The target was a nucleotidyltransferase from unclassified Eubacteriales.

Target sequence: MRVEIIIGGGVESMADGVIELIVTIVEDYAREIRKRENEVAGIYLYGSYAKGVSSSDSDIDVAIVIDRKEVDVFDEQLKYMRYRRKIDTRIEPHIFIKDELSSDIFWGSIKNQLIKIA

Starting antibody Fv, with VH and VL each numbered sequentially: VH: QVQLVQSGAEVKKPGSSVKVSCKASGGSIKHHLISWVRQAPGQGLEWMGGIIPVSGTANYAQKFQGRVTITADESTSTAYMELSSLRSEDTAVYYCARDFGEGRFWYGLPIGGFDIWGQGTTVTVSS VL: QSALTQPASVSASPGQSITISCTGTSSDIGRYGSVSWYQQHPGKAPKLLIFDDFLPGSGVSHRFSGSKSGNTASLTISGLQAEDEADYYCSSSTRRPFTVFGTGTKVTVL

Predicted complex (target, then binder):
């Protein structure tokens, strides 16, 4: 489906505008994380928005790869949920440990859809 | 498992053209970047260009702009690379490679890497 | 477009660790370049080891790890084994799909 723009009669996909807005939101989230955390190896968008199949009610799925060996994933999850507070409450952080990625089944299922944020 | 099978070896004269095919089986390449990478004897890898089949458009390395044409046929799951005005320095093994990232268009293309490679096609250009 | 610079060769004994460097400019690598690493055995197509600087490819041993600092990326192979003897290439992309490969490094297991 296409959305026409008056200027020059050009046509753009509606998915283009949505993904750009979501990327901007996640960039803001990443900046908040980087202010407070120095052991984050990477921050990525995945899920329905990354795949272009989202609705307005979809979560904004964010993968956060931590470069630290001993991590309580539950406590980290709570911390990263607090960081989204003034940014967008649709953000759903998912914590990954860098040294465990090769054996992480869920990581394996999402790694072909990752959009790099930071 | 996705496999990429390329057309057979070619011997060409300078000034001619070659068209190499890359057929996928065991999965779709429709939403994947399919790239062409060459390797001259004893040399390193060199990216030539690529296509996302569903987009119908290709991007080329500046070195090859004007001499290379990359296309795809979704109905046969086949990508093609045609290199024209061949010279002896075009003698190389030509690989097609699939990037595992899935995207419909060039914008918002996910990060990826070339996880599936064809077996390579040797093109020899001699006078 | 200049190739990324790698050492021509590196050698070590079984069980040791080696590090292969991959150096470009800030426009080739830097903060925004997405670096991948490939292994190529003689007569074979390359195999993806690492993507996006440090992320492991599917089924790739934990012995392979990647990192990036400034304009230099590094591949580390720990616990070197005979089958690791191969050519290794880095690549970088600052804007998809455009890709620049490194010059390649021959790894010899002594």
């Amino acid at each position: 489906m296409r959305v026409e723009i008056i200027i020059g009669g050009g046509v753009e996909s509606m998915a283009d505008g949505v993904i750009e807005l979501i990327v901007t939101i996640v960039e803001d989230y990443a900046r908040e994380i980087r202010k407070r955390e120095n052991e984050v190896a990477g921050i990525y968008l995945y899920g329905s928005y990354a795949k272009g199949v989202s609705s307005s009610d979809s979560d904004i799925d964010v993968a956060i790869v931590i470069d630290r060996k001993e991590v309580d994933v539950f406590d980290e999850q709570l911390k990263y949920m607090r960081y989204r507070r003034k940014i967008d409450t649709r953000i759903e952080p998912h914590i990954f440990i860098k040294d465990e990625l090769s054996s992480d089944i869920f990581w394996g299922s999402i790694k072909n859809q990752l959009i790099k944020i930071a | 498992q996705v496999q990429l099978v390329q057309s057979g070896a070619e011997v060409k004269k300078p000034g001619s053209s070659v068209k190499v095919s890359c057929k996928a089986s065991g999965g779709s390449i429709k939403h994947h970047l399919i790239s062409w990478v060459r390797q001259a004897p004893g040399q390193g890898l060199e990216w030539m260009g690529g296509i996302i089949p569903v987009s119908g458009t290709a991007n080329y390395a500046q070195k090859f702009q004007g001499r290379v044409t990359i296309t795809a046929d979704e109905s046969t799951s086949t990508a093609y690379m045609e290199l024209s005005s061949l010279r002896s320095e075009d003698t190389a093994v030509y690989y097609c490679a699939r990037d595992f990232g899935e995207g419909r268009f060039w914008y918002g293309l996910p990060i990826g890497g070339f996880d599936i490679w064809g077996q390579g096609t040797t093109v020899t250009v001699s006078s | 477009q200049s190739a990324l610079t790698q050492p021509a060769s590196v050698s070590a004994s079984p069980g040791q660790s080696i590090t292969i460097s991959c150096t470009g400019t800030s426009s080739d690598i830097g903060r925004y370049g997405s670096v991948s690493w490939y292994q190529q055995h003689p007569g074979k197509a390359p195999k993806l080891l690492i993507f996006d600087d440090f992320l492991p490819g599917s089924g790739v041993s934990h012995r392979f790890s990647g990192s990036k600092s400034g304009n230099t990326a590094s591949l580390t192979i720990s616990g070197l084994q005979a089958e690791d003897e191969a050519d290794y290439y880095c690549s970088s992309s600052t804007r998809r799909p455009f890709t620049v490969f490194g010059t390649g490094t021959k790894v010899t297991v002594l």

All structures and changes in binding described here were computed predictions rather than laboratory measurements.

The first variant combined VH p.Gly101Pro with VL p.Arg31Tyr, p.Asp52Leu and p.Leu55Phe, and ranked lower than the starting design. VL Asp52 had formed a hydrogen bond to target Tyr44 and a salt bridge with target Lys116, neither of which leucine can make. VL Leu55 had rested against target Tyr44 and Trp107. The variant could not be placed reliably, so the lost polar pairing was only a plausible cause.

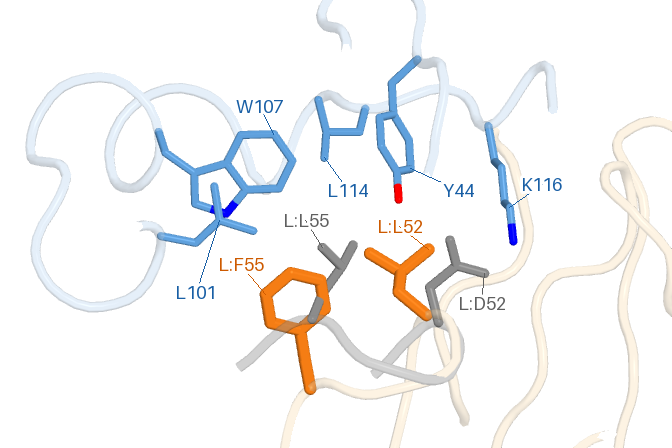
VL p.Leu55Phe and p.Asp52Leu near target Tyr44, Trp107 and Lys116, with old side chains gray, new ones orange and target residues blue. In every panel, a dashed line is a polar contact in that particular model; the description keeps to bonds found in a majority of the models.

With VH p.Phe100Asn and p.Leu109Arg, predicted affinity increased, and this became the best design so far. VH Asn100 only grazed target Asn112, where phenylalanine had packed, but VH Arg109 reached target Met1, whereas leucine had lacked a steady partner. The binder shifted, bringing VH Val54 against target Ile6 and VH Phe105 against target Lys51 and Gly52. It also separated VL Lys68 from target Lys116, possibly easing charge repulsion.

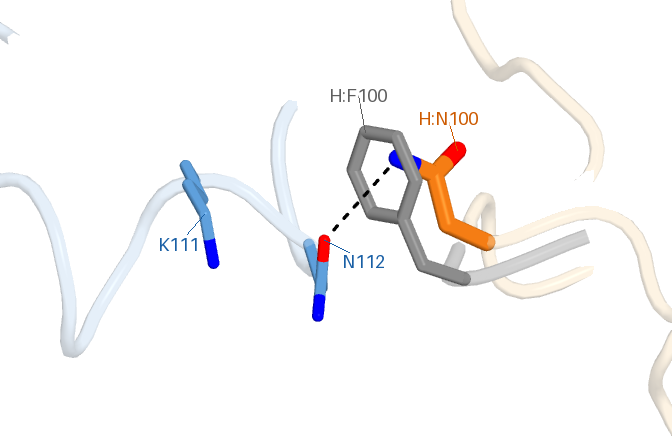
VH p.Phe100Asn beside target Lys111 and Asn112.

The pair VH p.Tyr107Phe and VL p.Phe54Arg ranked far lower than that design and gave no dependable pose. VH Tyr107 had contacted target Val3 and Val23, and VL Phe54 had covered target Ala41, Val65 and Lys98. Arginine probably suited this partly nonpolar, lysine-bordered patch poorly.

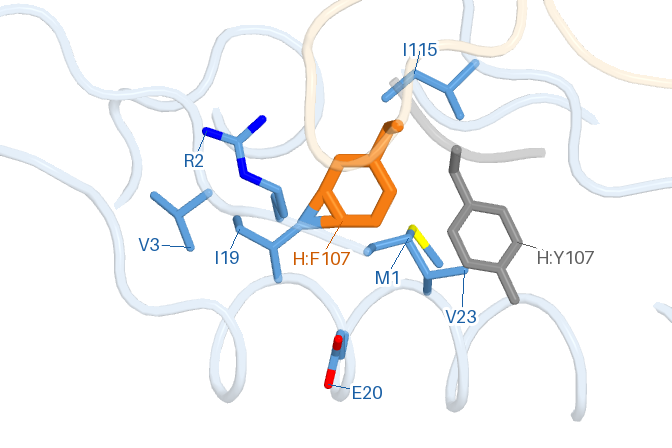
VH p.Tyr107Phe near target Val3, Ile19 and Val23.

A variant carrying VH p.Phe105His and p.Ile111Thr with VL p.Phe54Ile and p.Leu55Phe was strongly disfavored by the calculation. VH Phe105 had lain against target Ile19, Lys51 and Gly52, and VH Ile111 against target Tyr44 and Leu114. More polar replacements may have weakened both patches, although no reliable pose emerged to show it.

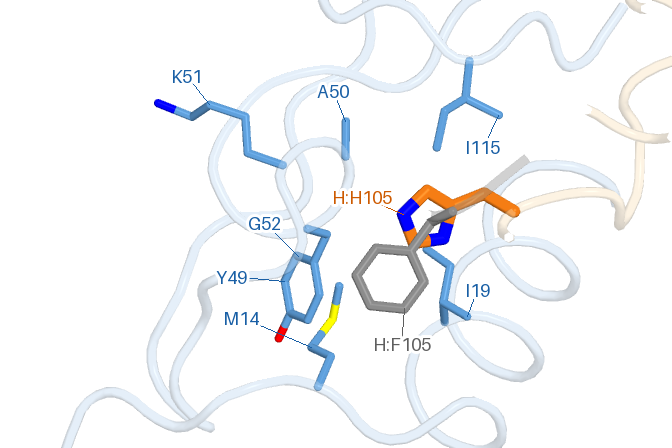
VH p.Phe105His among target Ile19, Lys51 and Gly52.

VH p.Tyr107Gly and p.Arg109Gly together underperformed in silico. They removed side-chain packing on target Val3, Val23 and Met1. In the shifted pose, target Glu4 gained a backbone hydrogen bond with VH Gly107 and a salt bridge with VL Arg95, which apparently did not compensate.

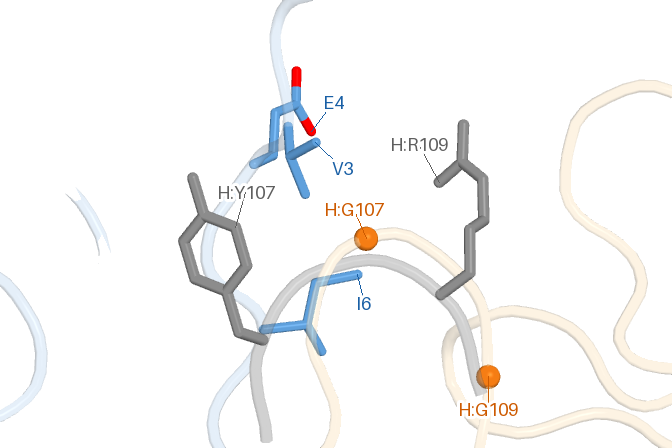
VH p.Tyr107Gly and p.Arg109Gly near target Val3, Glu4 and Ile6, with the old binder laid onto the new pose.

Predicted affinity decreased sharply with VH p.Tyr107Phe and p.Asp115Glu plus VL p.Asp52Val. As in the first variant, a nonpolar residue replaced the VL aspartate that bonded to target Tyr44 and Lys116. That loss was a likely contributor, but the pose was uncertain and the edits were not separated.

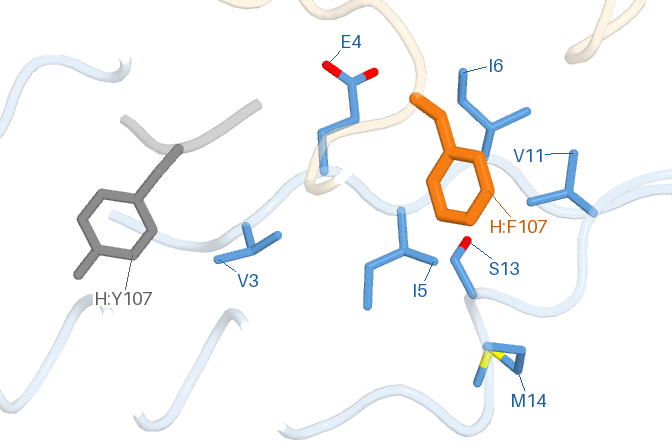
VH p.Tyr107Phe near target Val3, Glu4 and Ile5, with the variant laid onto the earlier design's pose.

VH p.Arg104Gln with VL p.Phe54Trp ranked far lower. VH Arg104 had only brushed the target, whereas VL Phe54 had fitted against target Ala41, Val65 and Lys98. The larger indole may have been too bulky there, though the new geometry remained unresolved.

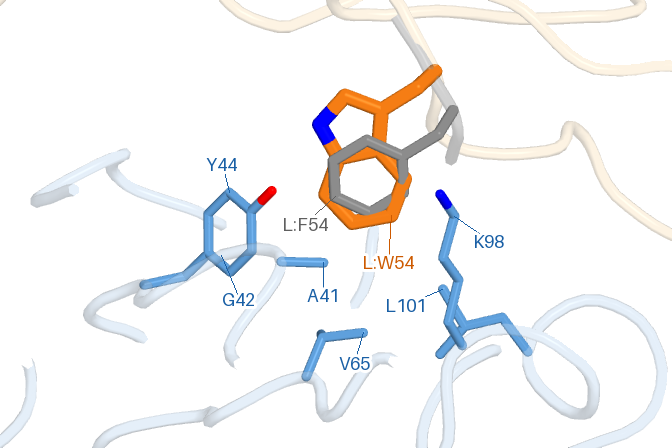
VL p.Phe54Trp beside target Ala41, Val65 and Lys98.

The combination of VH p.Val54Ala and VL p.Leu55Trp greatly underperformed in silico, without a trustworthy pose. One edit shortened the side chain touching target Ile6, and the other enlarged the one lying against target Tyr44 and Trp107. Lost packing, crowding or both could have been responsible.

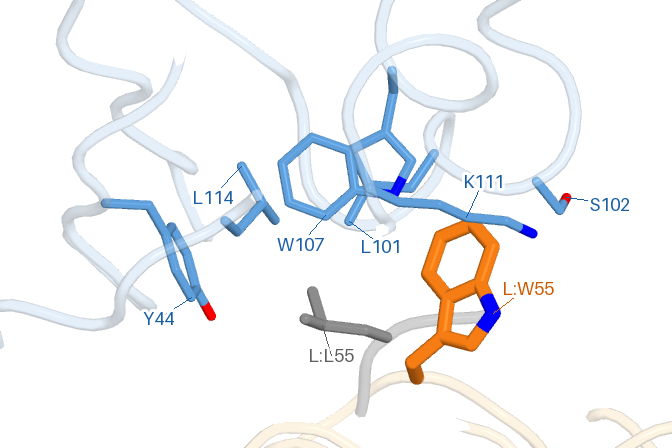
VL p.Leu55Trp near target Tyr44 and Trp107.

VH p.Gly101Asn and VL p.Pro97Arg were favored by the calculation and carried forward. Their own contacts were light: VH Asn101 skimmed target Leu114 as well as Asn112, and VL Arg97 just reached target Ile6. The benefit may have been indirect, since VH Asn100 now packed against target Asn112, and VH Phe105 gained target Val3 while leaving Lys51.

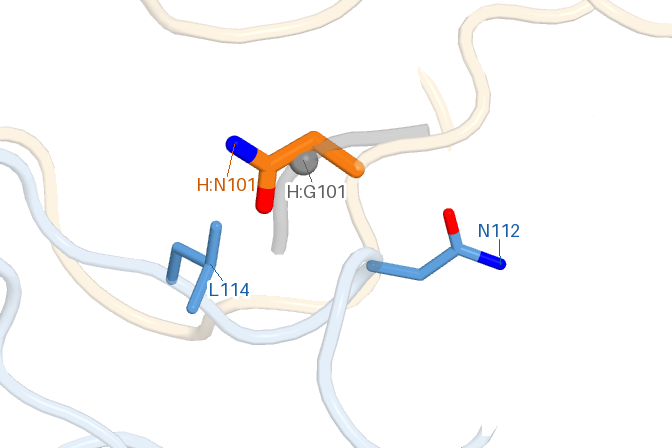
VH p.Gly101Asn beside target Asn112 and Leu114.

Introducing VH p.Phe105Gly and p.Tyr107Arg with VL p.Leu55Tyr and p.Arg97Glu decreased predicted affinity greatly. VH Phe105 had occupied a broad nonpolar surface including target Val3, Ile5, Ile19 and Ile115. VH Tyr107 had packed against target residues including Val23 and Ile117 and hydrogen-bonded to target Glu27. Removing both rings probably cost much of this packing, but no pose was dependable.

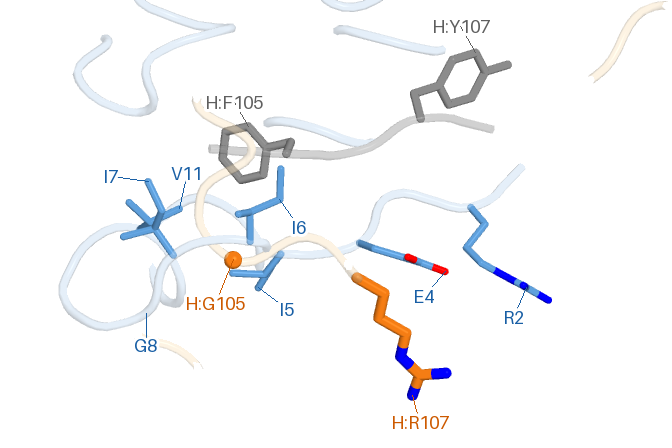
VH p.Phe105Gly and p.Tyr107Arg near target Glu4, Ile5 and Ile6, with the variant laid onto the earlier design's pose.

The variant with VH p.Tyr107Phe and VL p.Phe51Asp and p.Phe54Glu ranked far lower and could not be positioned with confidence. It lacked the hydroxyl that had bonded to target Glu27, and carboxylates replaced rings lying against target Lys111 and Lys98. Those lysines may have served more as packing surfaces than as charge partners.

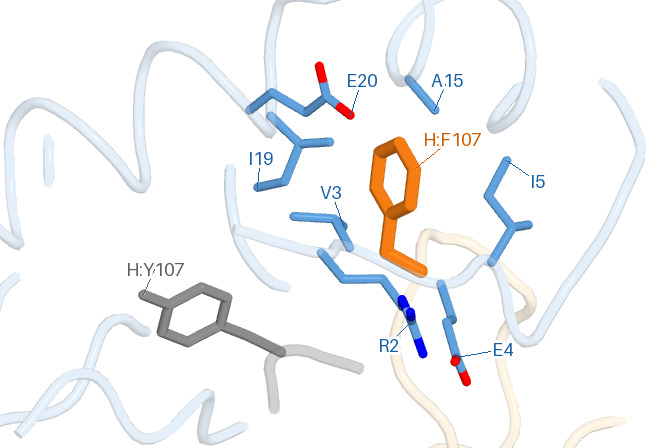
VH p.Tyr107Phe near target Val3, Ile5 and Ile19, with the variant laid onto the earlier design's pose.

Together, VH p.Phe105Tyr, p.Gly108Tyr and p.Phe114Ile outperformed the best design so far in silico and were retained. VH Tyr105 kept contact with target Ile19 and Gly52 and added a hydrogen bond to target Asp16. VH Tyr108 placed a ring against target Val23, while VH position 114 still had no steady contact. As the pose moved, VH Arg109 gained a salt bridge with target Glu27 and packing on target Ile115. These gains apparently outweighed lost contacts with target Ile6 and Asn112.

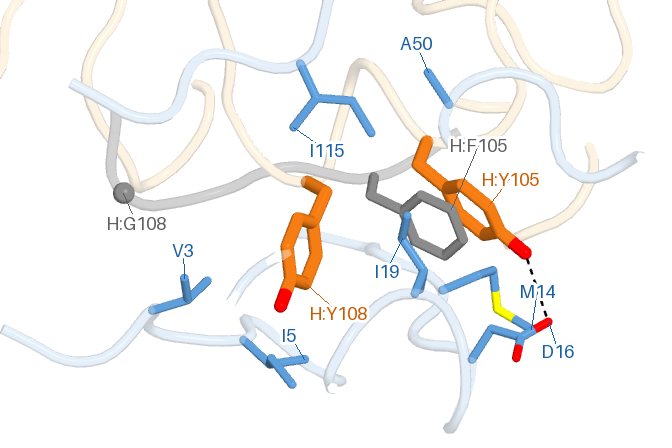
VH p.Phe105Tyr and p.Gly108Tyr near target Asp16, Ile19 and Ile115.

VH p.Tyr107Lys with p.Ile111Asn was heavily disfavored by the calculation. VH position 107 touched the target only lightly before and after. VH Ile111, however, had packed against target Tyr44, Leu114 and Lys116, and asparagine held none of these contacts in the altered pose, making it the likelier cause.

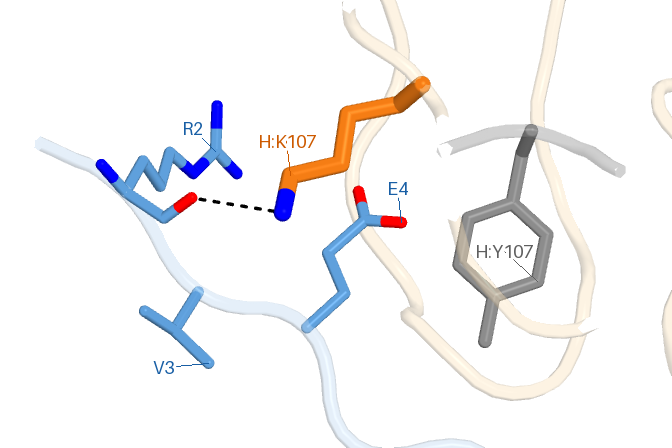
VH p.Tyr107Lys near target Arg2, Val3 and Glu4, with the old binder laid onto the new pose.

With VH p.Ser55Tyr and VL p.Arg31Asp and p.Ser34Tyr, predicted affinity decreased. None of these positions had made steady contact before; now VH Tyr55 met target Ile7 and VL Tyr34 met target Lys116. The added contacts did not explain the decline.

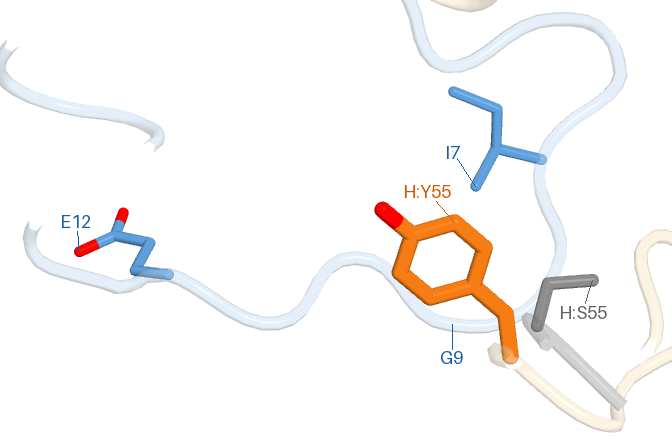
VH p.Ser55Tyr beside target Ile7, Gly9 and Glu12.

A variant combining VH p.Arg104Ile and p.Ile111Leu with VL p.Gly33Ser and p.Phe98Thr ranked higher and became the best design so far. Whereas arginine had only grazed target Ala50, Lys51 and Gly52, VH Ile104 settled against target Val11 and Gly52, suggesting that a nonpolar side chain suited this site. VH Leu111 preserved the isoleucine's contacts, VL Ser33 brushed target Lys116, and VL Thr98 had no steady partner. A change of pose added hydrogen bonds from VH Arg109 to the target Ile117 backbone and from the VL Val60 backbone to target Ser102, while VH Asn101 lost its bond to target Leu114. No edit could be credited alone.

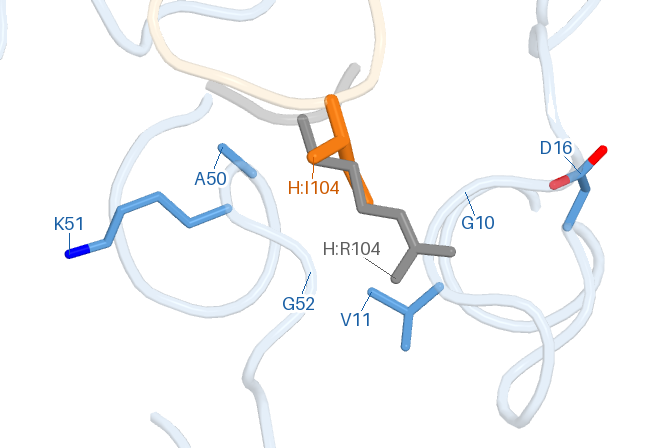
VH p.Arg104Ile near target Val11, Lys51 and Gly52.

VH p.Tyr105Phe and p.Leu111Asn, together with VL p.Leu55Tyr and p.Ser58Lys, underperformed in silico by a wide margin. VH Phe105 still met target Ile19, but VH Asn111 lost target Tyr44, and VL Lys58 lacked the serine's hydrogen bond to target Lys111. Although VL Tyr55 bonded to target Tyr44, the shifted binder drew VL Phe54 off target Val65 and VL Pro56 off target Leu101 and Ser102, suggesting a poorer fit for this loop.

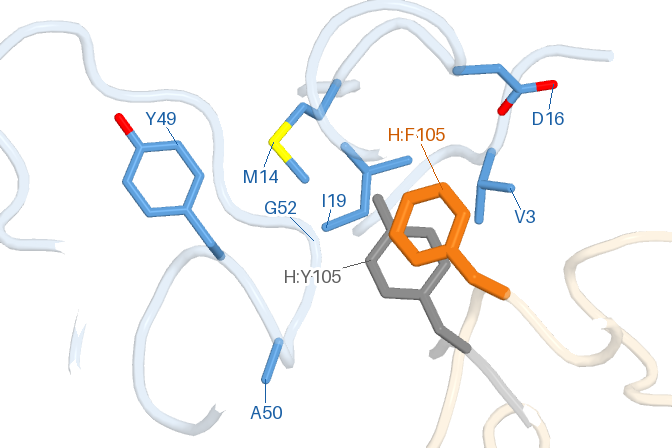
VH p.Tyr105Phe near target Asp16, Ile19 and Gly52.

The set of VH p.Glu102His, p.Tyr105Leu and p.Tyr107Met with VL p.Arg95Met ranked far lower. VH Leu105 kept contact with target Ile19, but VH His102 lost the backbone hydrogen bond with target Asn112, and VH Met107 lost the packing on target Ile5. VH Arg109 also released target Ile117 as the pose changed, so the edits may have displaced much of CDR-H3.

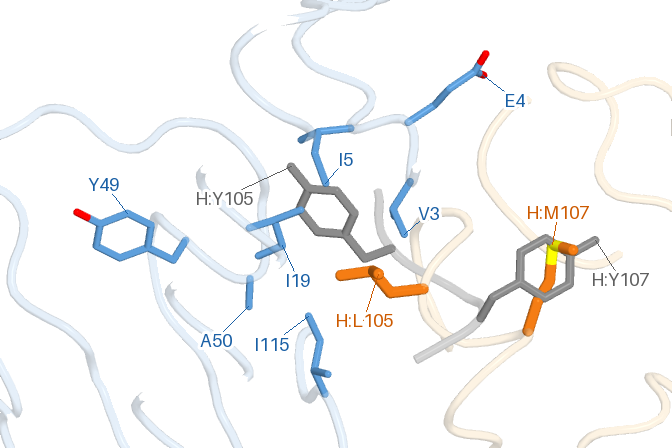
VH p.Tyr105Leu and p.Tyr107Met near target Ile5, Ile19 and Ile115.

The best design overall carried VH p.Phe100Asn, p.Gly101Asn, p.Arg104Ile, p.Phe105Tyr, p.Gly108Tyr, p.Leu109Arg, p.Ile111Leu and p.Phe114Ile, with VL p.Gly33Ser, p.Pro97Arg and p.Phe98Thr. It ranked far higher than the start, and its interface was predicted with confidence.

Final sequence: VH: QVQLVQSGAEVKKPGSSVKVSCKASGGSIKHHLISWVRQAPGQGLEWMGGIIPVSGTANYAQKFQGRVTITADESTSTAYMELSSLRSEDTAVYYCARDNNEGIYWYYRPLGGIDIWGQGTTVTVSS VL: QSALTQPASVSASPGQSITISCTGTSSDIGRYSSVSWYQQHPGKAPKLLIFDDFLPGSGVSHRFSGSKSGNTASLTISGLQAEDEADYYCSSSTRRRTTVFGTGTKVTVL

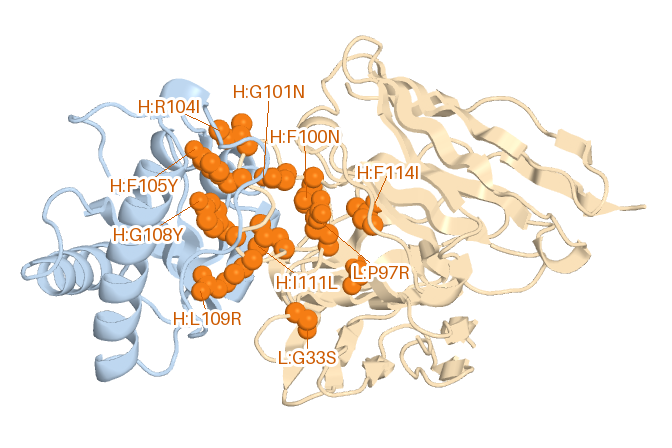
The final complex, with the target pale blue, the binder pale orange and side chains that differ from the start as orange spheres.

The predictions favored an interface carried by CDR-H3 and CDR-L2, although preferences at single positions remained inferences because edits always came in groups. In VH, they favored isoleucine or leucine at 111 against target Tyr44, Leu114 and Lys116, a nonpolar residue at 104 against target Val11, and tyrosines at 105, 107 and 108 over target Ile19 and the N-terminal segment. Polar anchors came from VH Arg109, paired with target Glu27, and the VH Glu102 backbone, bonded to target Asn112.

In VL, they favored the original CDR-L2: Asp52 for target Tyr44 and Lys116, Phe54 for the patch around target Val65, Leu55 for target Tyr44 and Trp107, Pro56 for target Leu101 and Ser102, and Ser58 for target Lys111. They disfavored every variant that made VH 111 polar, replaced VH Tyr107 or VL Phe54, made VL 52 nonpolar, or put an aromatic ring at VL 55.